Substitutions in a minibinder against a prolyl 4-hydroxylase-type domain

The surface this binder covers is a short, exposed strand flanked by loops rich in aromatic residues. It belongs to a prolyl 4-hydroxylase alpha subunit Fe(2+) 2OG dioxygenase domain-containing protein, and the binder is a 66-residue miniprotein. All structures and binding effects described here are computed, and none has been measured.

The target sequence is: MSKIATAPSGMASNVVAAPTTASPLFQFQNASFVYEPFPIGLVTPVIEEQLYERLLDTYPDVSLFKKMSYLGNKNSVKYSLAEMNNPEEYRQFLAATPVWKEFYDWVKSKDFIVRTLAFLARNNIELGYLKPKSSKKSLLDSLTEAFQGRKTKDELGLSARFEFSVLPADGGQLHPHTDSPSKIITWVISMVRPGEWNSGFGGGTDMMRPKKTELNFNWVNRYLEFEDVDILRTFDFRPNQGLVFVKTFNSWHGVRTMTGAGSNMLRRTLTINIEKVDESP

The starting binder is: MIIIEEESKKKVKNFEEALEAFREFLKEKGYDVDIEDLDILAIRYKGKIHIYAINKDYVFSLVYPY

Predicted starting complex, target first:
Amino acid sequence: MSKIATAPSGMASNVVAAPTTASPLFQFQNASFVYEPFPIGLVTPVIEEQLYERLLDTYPDVSLFKKMSYLGNKNSVKYSLAEMNNPEEYRQFLAATPVWKEFYDWVKSKDFIVRTLAFLARNNIELGYLKPKSSKKSLLDSLTEAFQGRKTKDELGLSARFEFSVLPADGGQLHPHTDSPSKIITWVISMVRPGEWNSGFGGGTDMMRPKKTELNFNWVNRYLEFEDVDILRTFDFRPNQGLVFVKTFNSWHGVRTMTGAGSNMLRRTLTINIEKVDESP
Amino acid sequence: MIIIEEESKKKVKNFEEALEAFREFLKEKGYDVDIEDLDILAIRYKGKIHIYAINKDYVFSLVYPY
Repeated sequence: MSKIATAPSGMASNVVAAPTTASPLFQFQNASFVYEPFPIGLVTPVIEEQLYERLLDTYPDVSLFKKMSYLGNKNSVKYSLAEMNNPEEYRQFLAATPVWKEFYDWVKSKDFIVRTLAFLARNNIELGYLKPKSSKKSLLDSLTEAFQGRKTKDELGLSARFEFSVLPADGGQLHPHTDSPSKIITWVISMVRPGEWNSGFGGGTDMMRPKKTELNFNWVNRYLEFEDVDILRTFDFRPNQGLVFVKTFNSWHGVRTMTGAGSNMLRRTLTINIEKVDESP
Repeated sequence: MIIIEEESKKKVKNFEEALEAFREFLKEKGYDVDIEDLDILAIRYKGKIHIYAINKDYVFSLVYPY
């Protein structure tokens, strides 16, 4: 048994240069993937157990969260703590909470993005080209950089953002959607202990398909009603679970209305998006 | 908005060939759009290269065998 990462016996020259600082955070080896109707991976457990417990113990109190409404519907709300929605509360929380600040710094780092891309590639999902919309580069210039092998993958213009997100068990839901085209890869990580969630309430992430084929591709900001989609697969909401998917224009997903009437339980998550930067609306 | 889906029979060897095939597809079909005016995501999985390309007027979803 070894508590300290060491080089294999034949390679003791520079153990400190190995990516040891990032290796214990996500447990990429626990993955399984499906590829239809779009590629999505399940990683469980996703976070090393001791770190997961520390993150859970310090998950932000819902009093810091902002109620977000989409579609103008009272029942289509979520509670969010995010840089874009409530930046002062978000920054104050991170400053006061060292374990979350450390995790945040890793998520914002190039290391997280590179490891996610490598993980996807090992699972037969390879991103070949991303054109930054706001870039002055032509398509030919972007291809030239990729083929020359310079820092193109490290400098594809990607950044990560994460948000704490909560839905109440009592009627919470997320209507069918695909997110905007600027979002490339999404991780959704459950933040509940055994006993903090009742699987009978639902809360799984549904992979969906519109019933009408003309709605199959979603170009921005459109939500559908649940009656407009078929559910193809459900990933149950379980402790220490990470879902990761590449967001295609047909990557319909959501959370059906939960049945926890009268319960105070919360479906707590962390959502991480790897997005294009330099994008012009 | 015009949505174009196609599973091509044209085999490609890599992302460069797939993008070139997509460029030729746009030209051959006569769509009024240059490839540089599209926001493009090219992904290889399960033995196929998927090109997703979009602007305000068009959505293209093309699949090329690998």

The binder's second strand pairs with the target backbone around Glu126 to Tyr129, and its helix rests on the same segment. The end of that strand reaches target Tyr35 and Pro39, while the other strands cover target Phe217, Trp219 and Phe249. Each mutant is compared with the parent sequence, meaning the best design so far.

The first mutant changes leucine 19 to isoleucine and tyrosine 45 to phenylalanine, and is predicted to bind as before. In the helix, Ile19 gives up the leucine's contacts with target Tyr129 and Leu143. On the second strand, Phe45 sits against target Tyr35, Pro39 and Ile125 just as the tyrosine does, so the hydroxyl appears dispensable. The parent sequence stays.

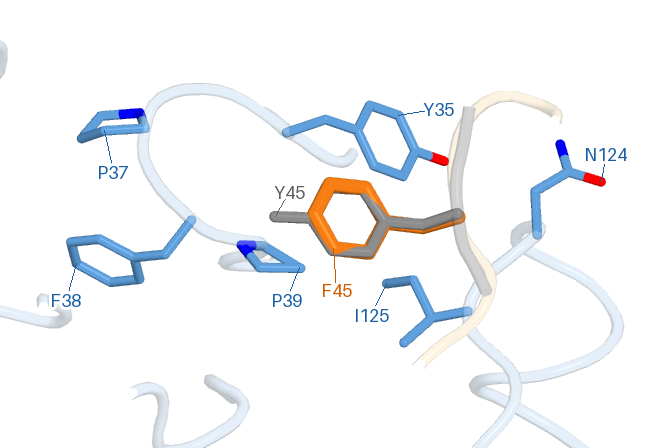
Tyrosine 45 to phenylalanine near target Tyr35, Pro39 and Ile125, with the old side chain gray, the new one orange and target residues blue. Only one of the repeated predictions is pictured each time, with dashes for its possible hydrogen bonds; the text goes by what most predictions agree on, which may be fewer bonds.

With phenylalanine 15 to tyrosine and lysine 46 to tyrosine, the modelled binding seems about as strong as the parent's. On the helix, Tyr15 hydrogen bonds to the backbone of target Glu126 and keeps Gly128, but loses Leu127. In the loop, Tyr46 adds target Glu36 to the existing Tyr35 contact. The extra contacts bring no net benefit, and neither substitution is kept.

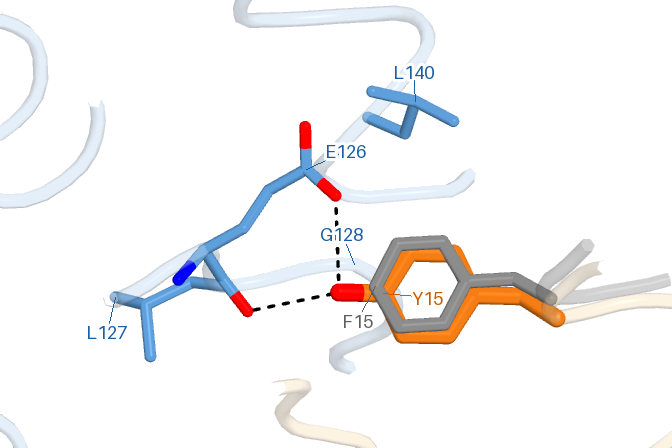
Phenylalanine 15 to tyrosine, with target Glu126, Leu127 and Gly128.

For methionine 1 to isoleucine, lysine 46 to tryptophan and tyrosine 52 to tryptophan, predicted binding is essentially unchanged. Each keeps its target partners: Trp219 for position 1, Tyr35 for position 46, and Phe217, Thr248 and Phe249 for position 52 on the third strand. The larger rings apparently fit without finding anything new to hold, and the parent remains.

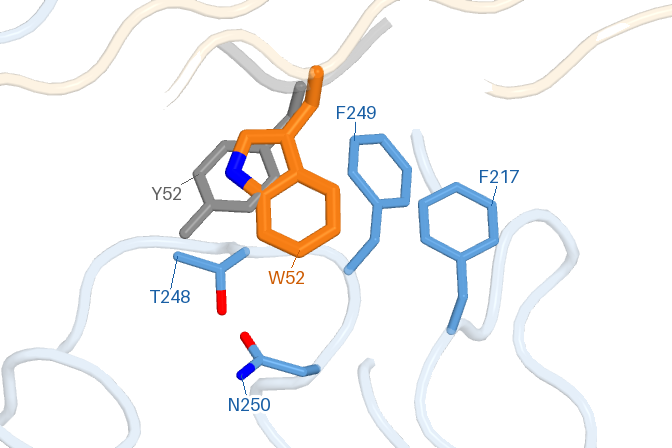
Tyrosine 52 to tryptophan, with target Phe217, Thr248 and Phe249.

The mutant with glutamate 5 to aspartate and phenylalanine 15 to threonine looks like a wash in the prediction. Asp5, on the first strand, still meets target Phe217. Thr15 retains only Gly128 among the ring's target partners, which suggests that a large side chain is not essential there. Both are set aside.

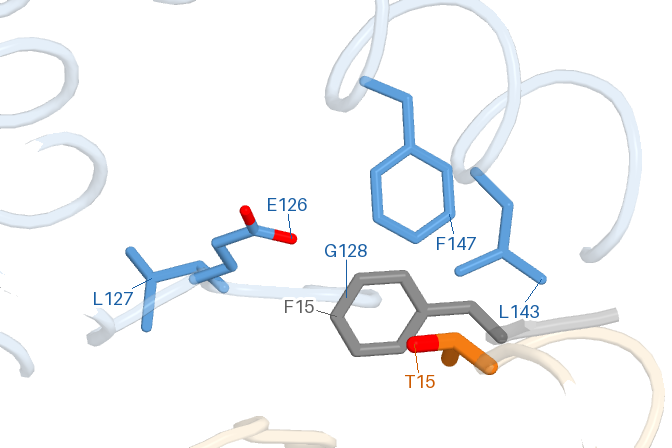
Phenylalanine 15 to threonine, with target Glu126, Leu127 and Gly128.

Given leucine 41 to arginine and tyrosine 45 to phenylalanine, the binder is predicted to engage the target more readily. Leu41, on the second strand, lies against target Leu130, whereas Arg41 hydrogen bonds to the backbone of target Pro181 and Lys183. A guanidinium group is well suited to donating to loop carbonyls. Phe45 keeps the tyrosine's contacts, so arginine is the likelier cause, though this pair cannot establish that. Both enter the parent sequence.

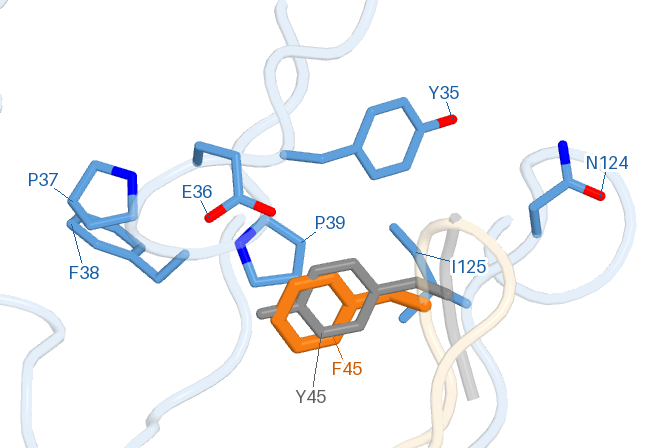
Tyrosine 45 to phenylalanine, with target Tyr35, Phe38, Pro39 and Ile125.

With methionine 1 to valine, asparagine 14 to leucine and arginine 41 to glutamate, predicted binding seems far weaker than the parent's. No reliable bound arrangement emerges, so there are no new contacts to read. Met1 touches target Trp219 in the parent, and Asn14 has no regular partner. A carboxylate cannot replace arginine as a hydrogen bond donor, making Glu41 a plausible culprit, but the three are not separated. All are dropped.

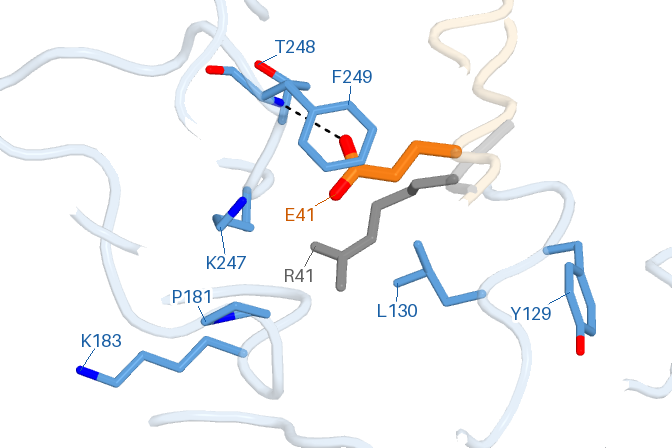
Arginine 41 to glutamate, with target Pro181, Lys183 and Lys247.

For glutamate 5 to phenylalanine, arginine 44 to lysine and lysine 46 to alanine, binding is expected to improve. Phe5 offers target Phe217 an aromatic neighbour in place of an acid. Lys44 preserves both the backbone pairing and the salt bridge with target Glu126. Ala46 only grazes target Tyr35, while nearby Phe45 picks up target Phe38. Better nonpolar packing is a reasonable reading, although no single substitution can claim it. All three are carried forward.

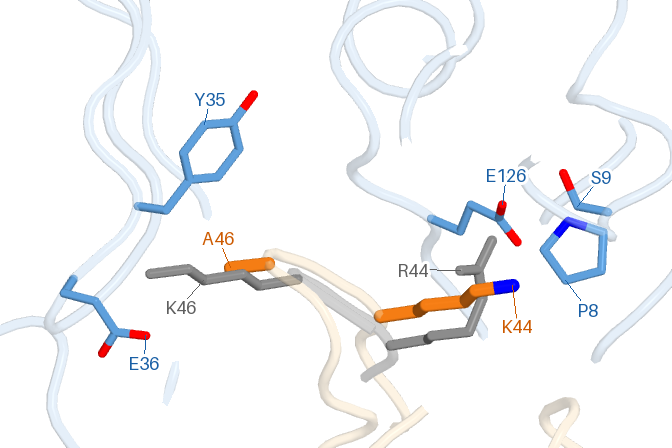
Arginine 44 to lysine and lysine 46 to alanine, with target Tyr35, Glu36 and Glu126.

The mutant combining phenylalanine 15 to methionine, isoleucine 43 to leucine and tyrosine 52 to leucine looks like a step backward in predicted binding. Met15 keeps the same partners, and Leu43 on the pairing strand adds target Val246 to Leu127. Leu52, however, leaves target Thr248 and Phe249 for Trp219. Since tryptophan is tolerated at 52, losing the ring may be the cost, though the other substitutions could contribute. The parent stands.

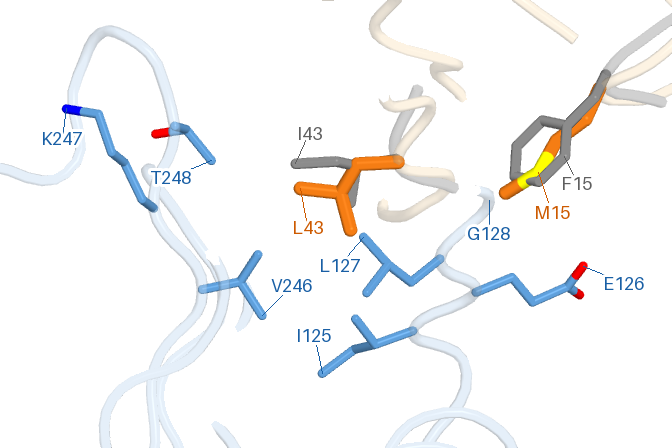
Phenylalanine 15 to methionine and isoleucine 43 to leucine, with target Glu126, Leu127, Gly128 and Val246.

Carrying phenylalanine 5 to tyrosine, isoleucine 40 to methionine and arginine 41 to tryptophan, the binder is predicted to bind less readily. Tyr5 stays on target Phe217, and Met40 makes fuller contact with target Tyr129. Trp41 settles against target Leu130 and Ile184, surrendering arginine's hydrogen bonds to the backbone of Pro181, Lys183 and Lys247. Nonpolar bulk may be a poor exchange for those bonds. None is retained.

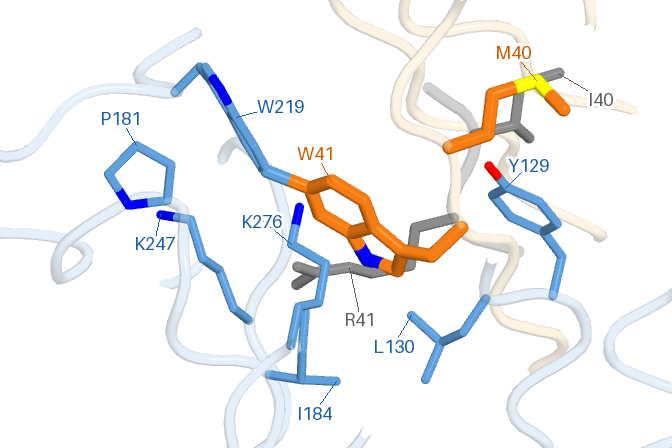
Arginine 41 to tryptophan and isoleucine 40 to methionine, with target Tyr129, Leu130, Pro181 and Ile184.

With serine 61 to alanine alone, the modelled binding seems stronger than the parent's. This fourth-strand position faces target Phe217 before and after, and a methyl group probably suits that ring better than a hydroxyl. The binder also shifts: Ile3 moves from target Trp219 to Phe217, Phe5 reaches Phe249 as Val59 leaves it, and Arg41 meets Trp219. The gain may therefore reflect a reseating of the sheet. Ala61 joins the parent sequence.

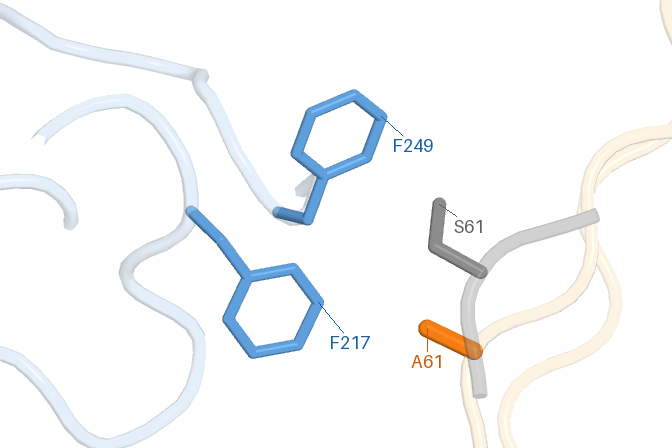
Serine 61 to alanine, with target Phe217 and Phe249.

For aspartate 39 to glutamine, arginine 41 to alanine and valine 59 to alanine, predicted binding deteriorates sharply. On the second strand, Gln39 loses the salt bridge to target Lys276 and touches Pro132 instead. Ala41 cannot reach target Pro181 or Trp219, while Ala59, on the fourth strand, stays against Trp219. The binder shifts, and Leu19 leaves target Tyr129. Removing polar anchors together could explain the large loss, and the mutant is discarded.

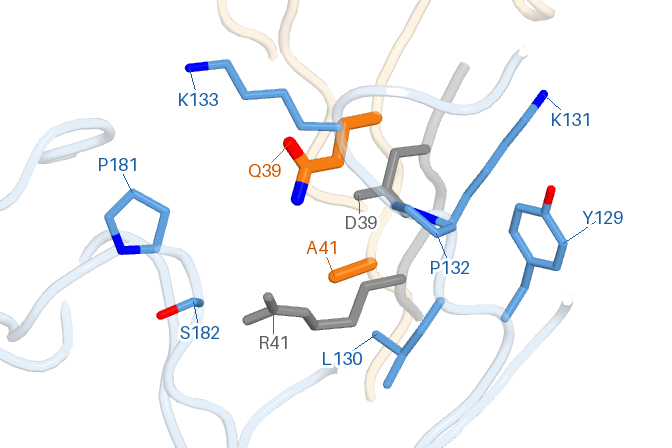
Arginine 41 to alanine and aspartate 39 to glutamine, with target Tyr129, Pro132 and Pro181.

Taking arginine 41 to leucine, the starting residue, looks like a setback in the prediction. Leu41 touches target Ile184 but has neither the hydrogen bond to Pro181 nor the contact with Trp219. As the binder shifts, Ile3 returns from target Phe217 to Trp219, and Phe5 loses Phe249. This single substitution shows that arginine itself contributes in the models, and it stays.

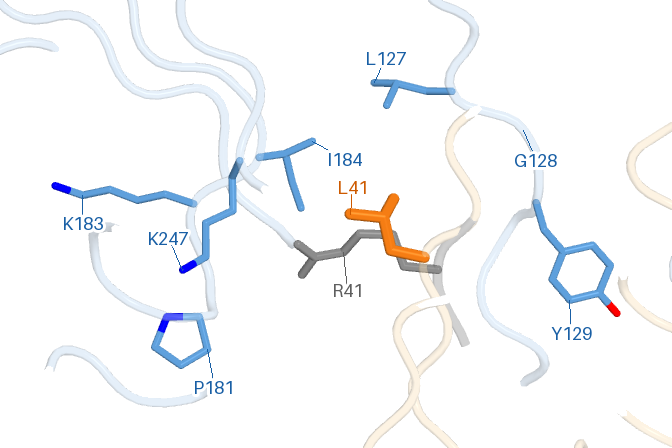
Arginine 41 to leucine, with target Pro181, Lys183 and Ile184.

With arginine 41 to lysine, the binder is predicted to bind much less readily. Lys41 hydrogen bonds to the backbone of target Lys247 instead of Pro181 and loses Trp219. The binder again shifts, with Phe5 leaving target Phe249 and Phe45 leaving Thr248. Positive charge is evidently not enough, and arginine's reach and flat, branched tip probably matter. The contacts do not explain why lysine costs more than leucine. The parent keeps Arg41.

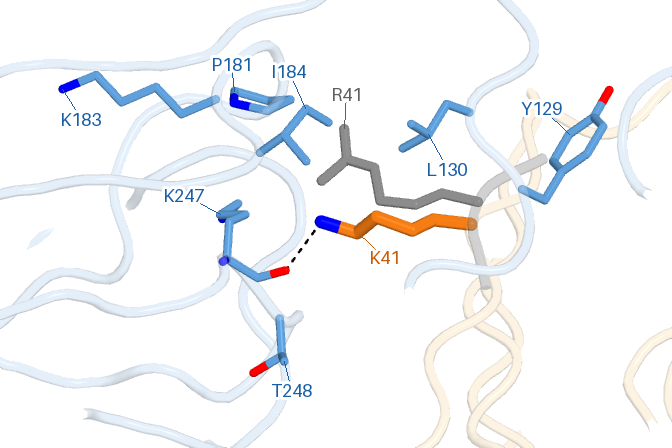
Arginine 41 to lysine, with target Pro181, Lys183 and Lys247.

The glutamate 36 to asparagine mutant seems, as modelled, to bind less strongly than the parent. Glu36 lies in a binder loop with no persistent partner, and Asn36 merely brushes target Lys133. Elsewhere, Ile40 loses target Tyr129 and Arg41 gains Ile184. These contacts explain little, though the acid may provide a longer-range attraction to the nearby target lysines. Glu36 is retained.

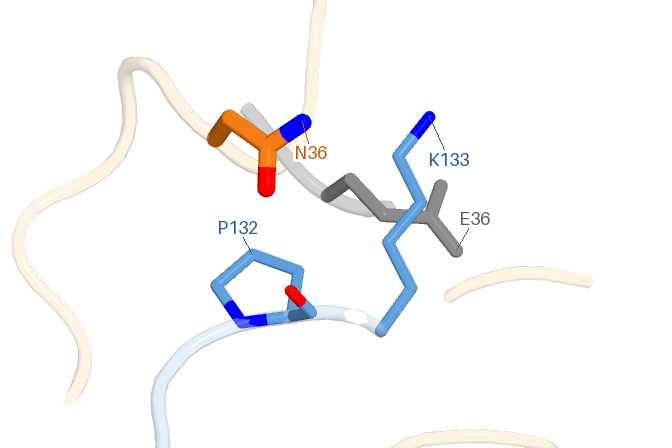
Glutamate 36 to asparagine, with target Pro132 and Lys133.

The best design overall is the serine 61 to alanine mutant, carrying Phe5, Arg41, Lys44, Phe45, Ala46 and Ala61. It has a confidently modelled interface and is predicted to bind far better than the starting design.

Its sequence is: MIIIFEESKKKVKNFEEALEAFREFLKEKGYDVDIEDLDIRAIKFAGKIHIYAINKDYVFALVYPY

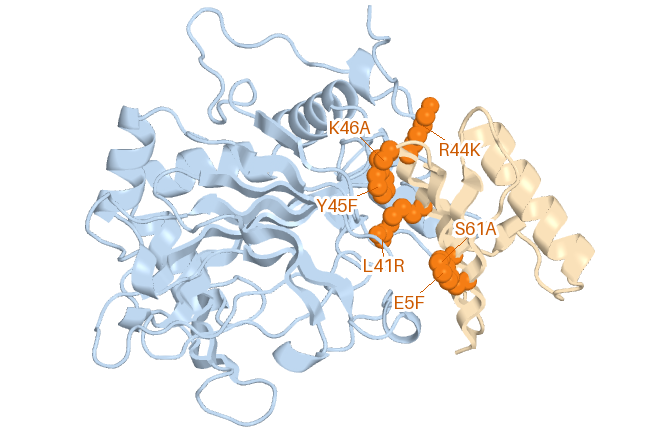
The whole final complex, with the target pale blue, the binder pale orange and the side chains that differ from the start as orange spheres.

The predictions favor a binder whose strand pairs with target Glu126 and Gly128 through positions 44 and 42. Along that strand, they favor arginine specifically at 41, reaching the Pro181 backbone, while either lysine or arginine at 44 can meet Glu126. The best design also keeps an acid at 39 for target Lys276, an aliphatic residue at 43 for Leu127 and Val246, and a ring at 45 for Phe38, Pro39 and Ile125.

Over target Phe217, Trp219 and Phe249, the models prefer a largely nonpolar face. Alanine at 61 has the most direct support, with rings at 5 and 52 favored only on evidence from combined substitutions. Positions 15 and 46 appear permissive, and extra bulk at 46 shows no benefit. The changes to avoid, on these predictions, are replacing Arg41, even with lysine, and neutralizing Glu36, with removal of the Asp39 charge or the ring at 52 also suspect.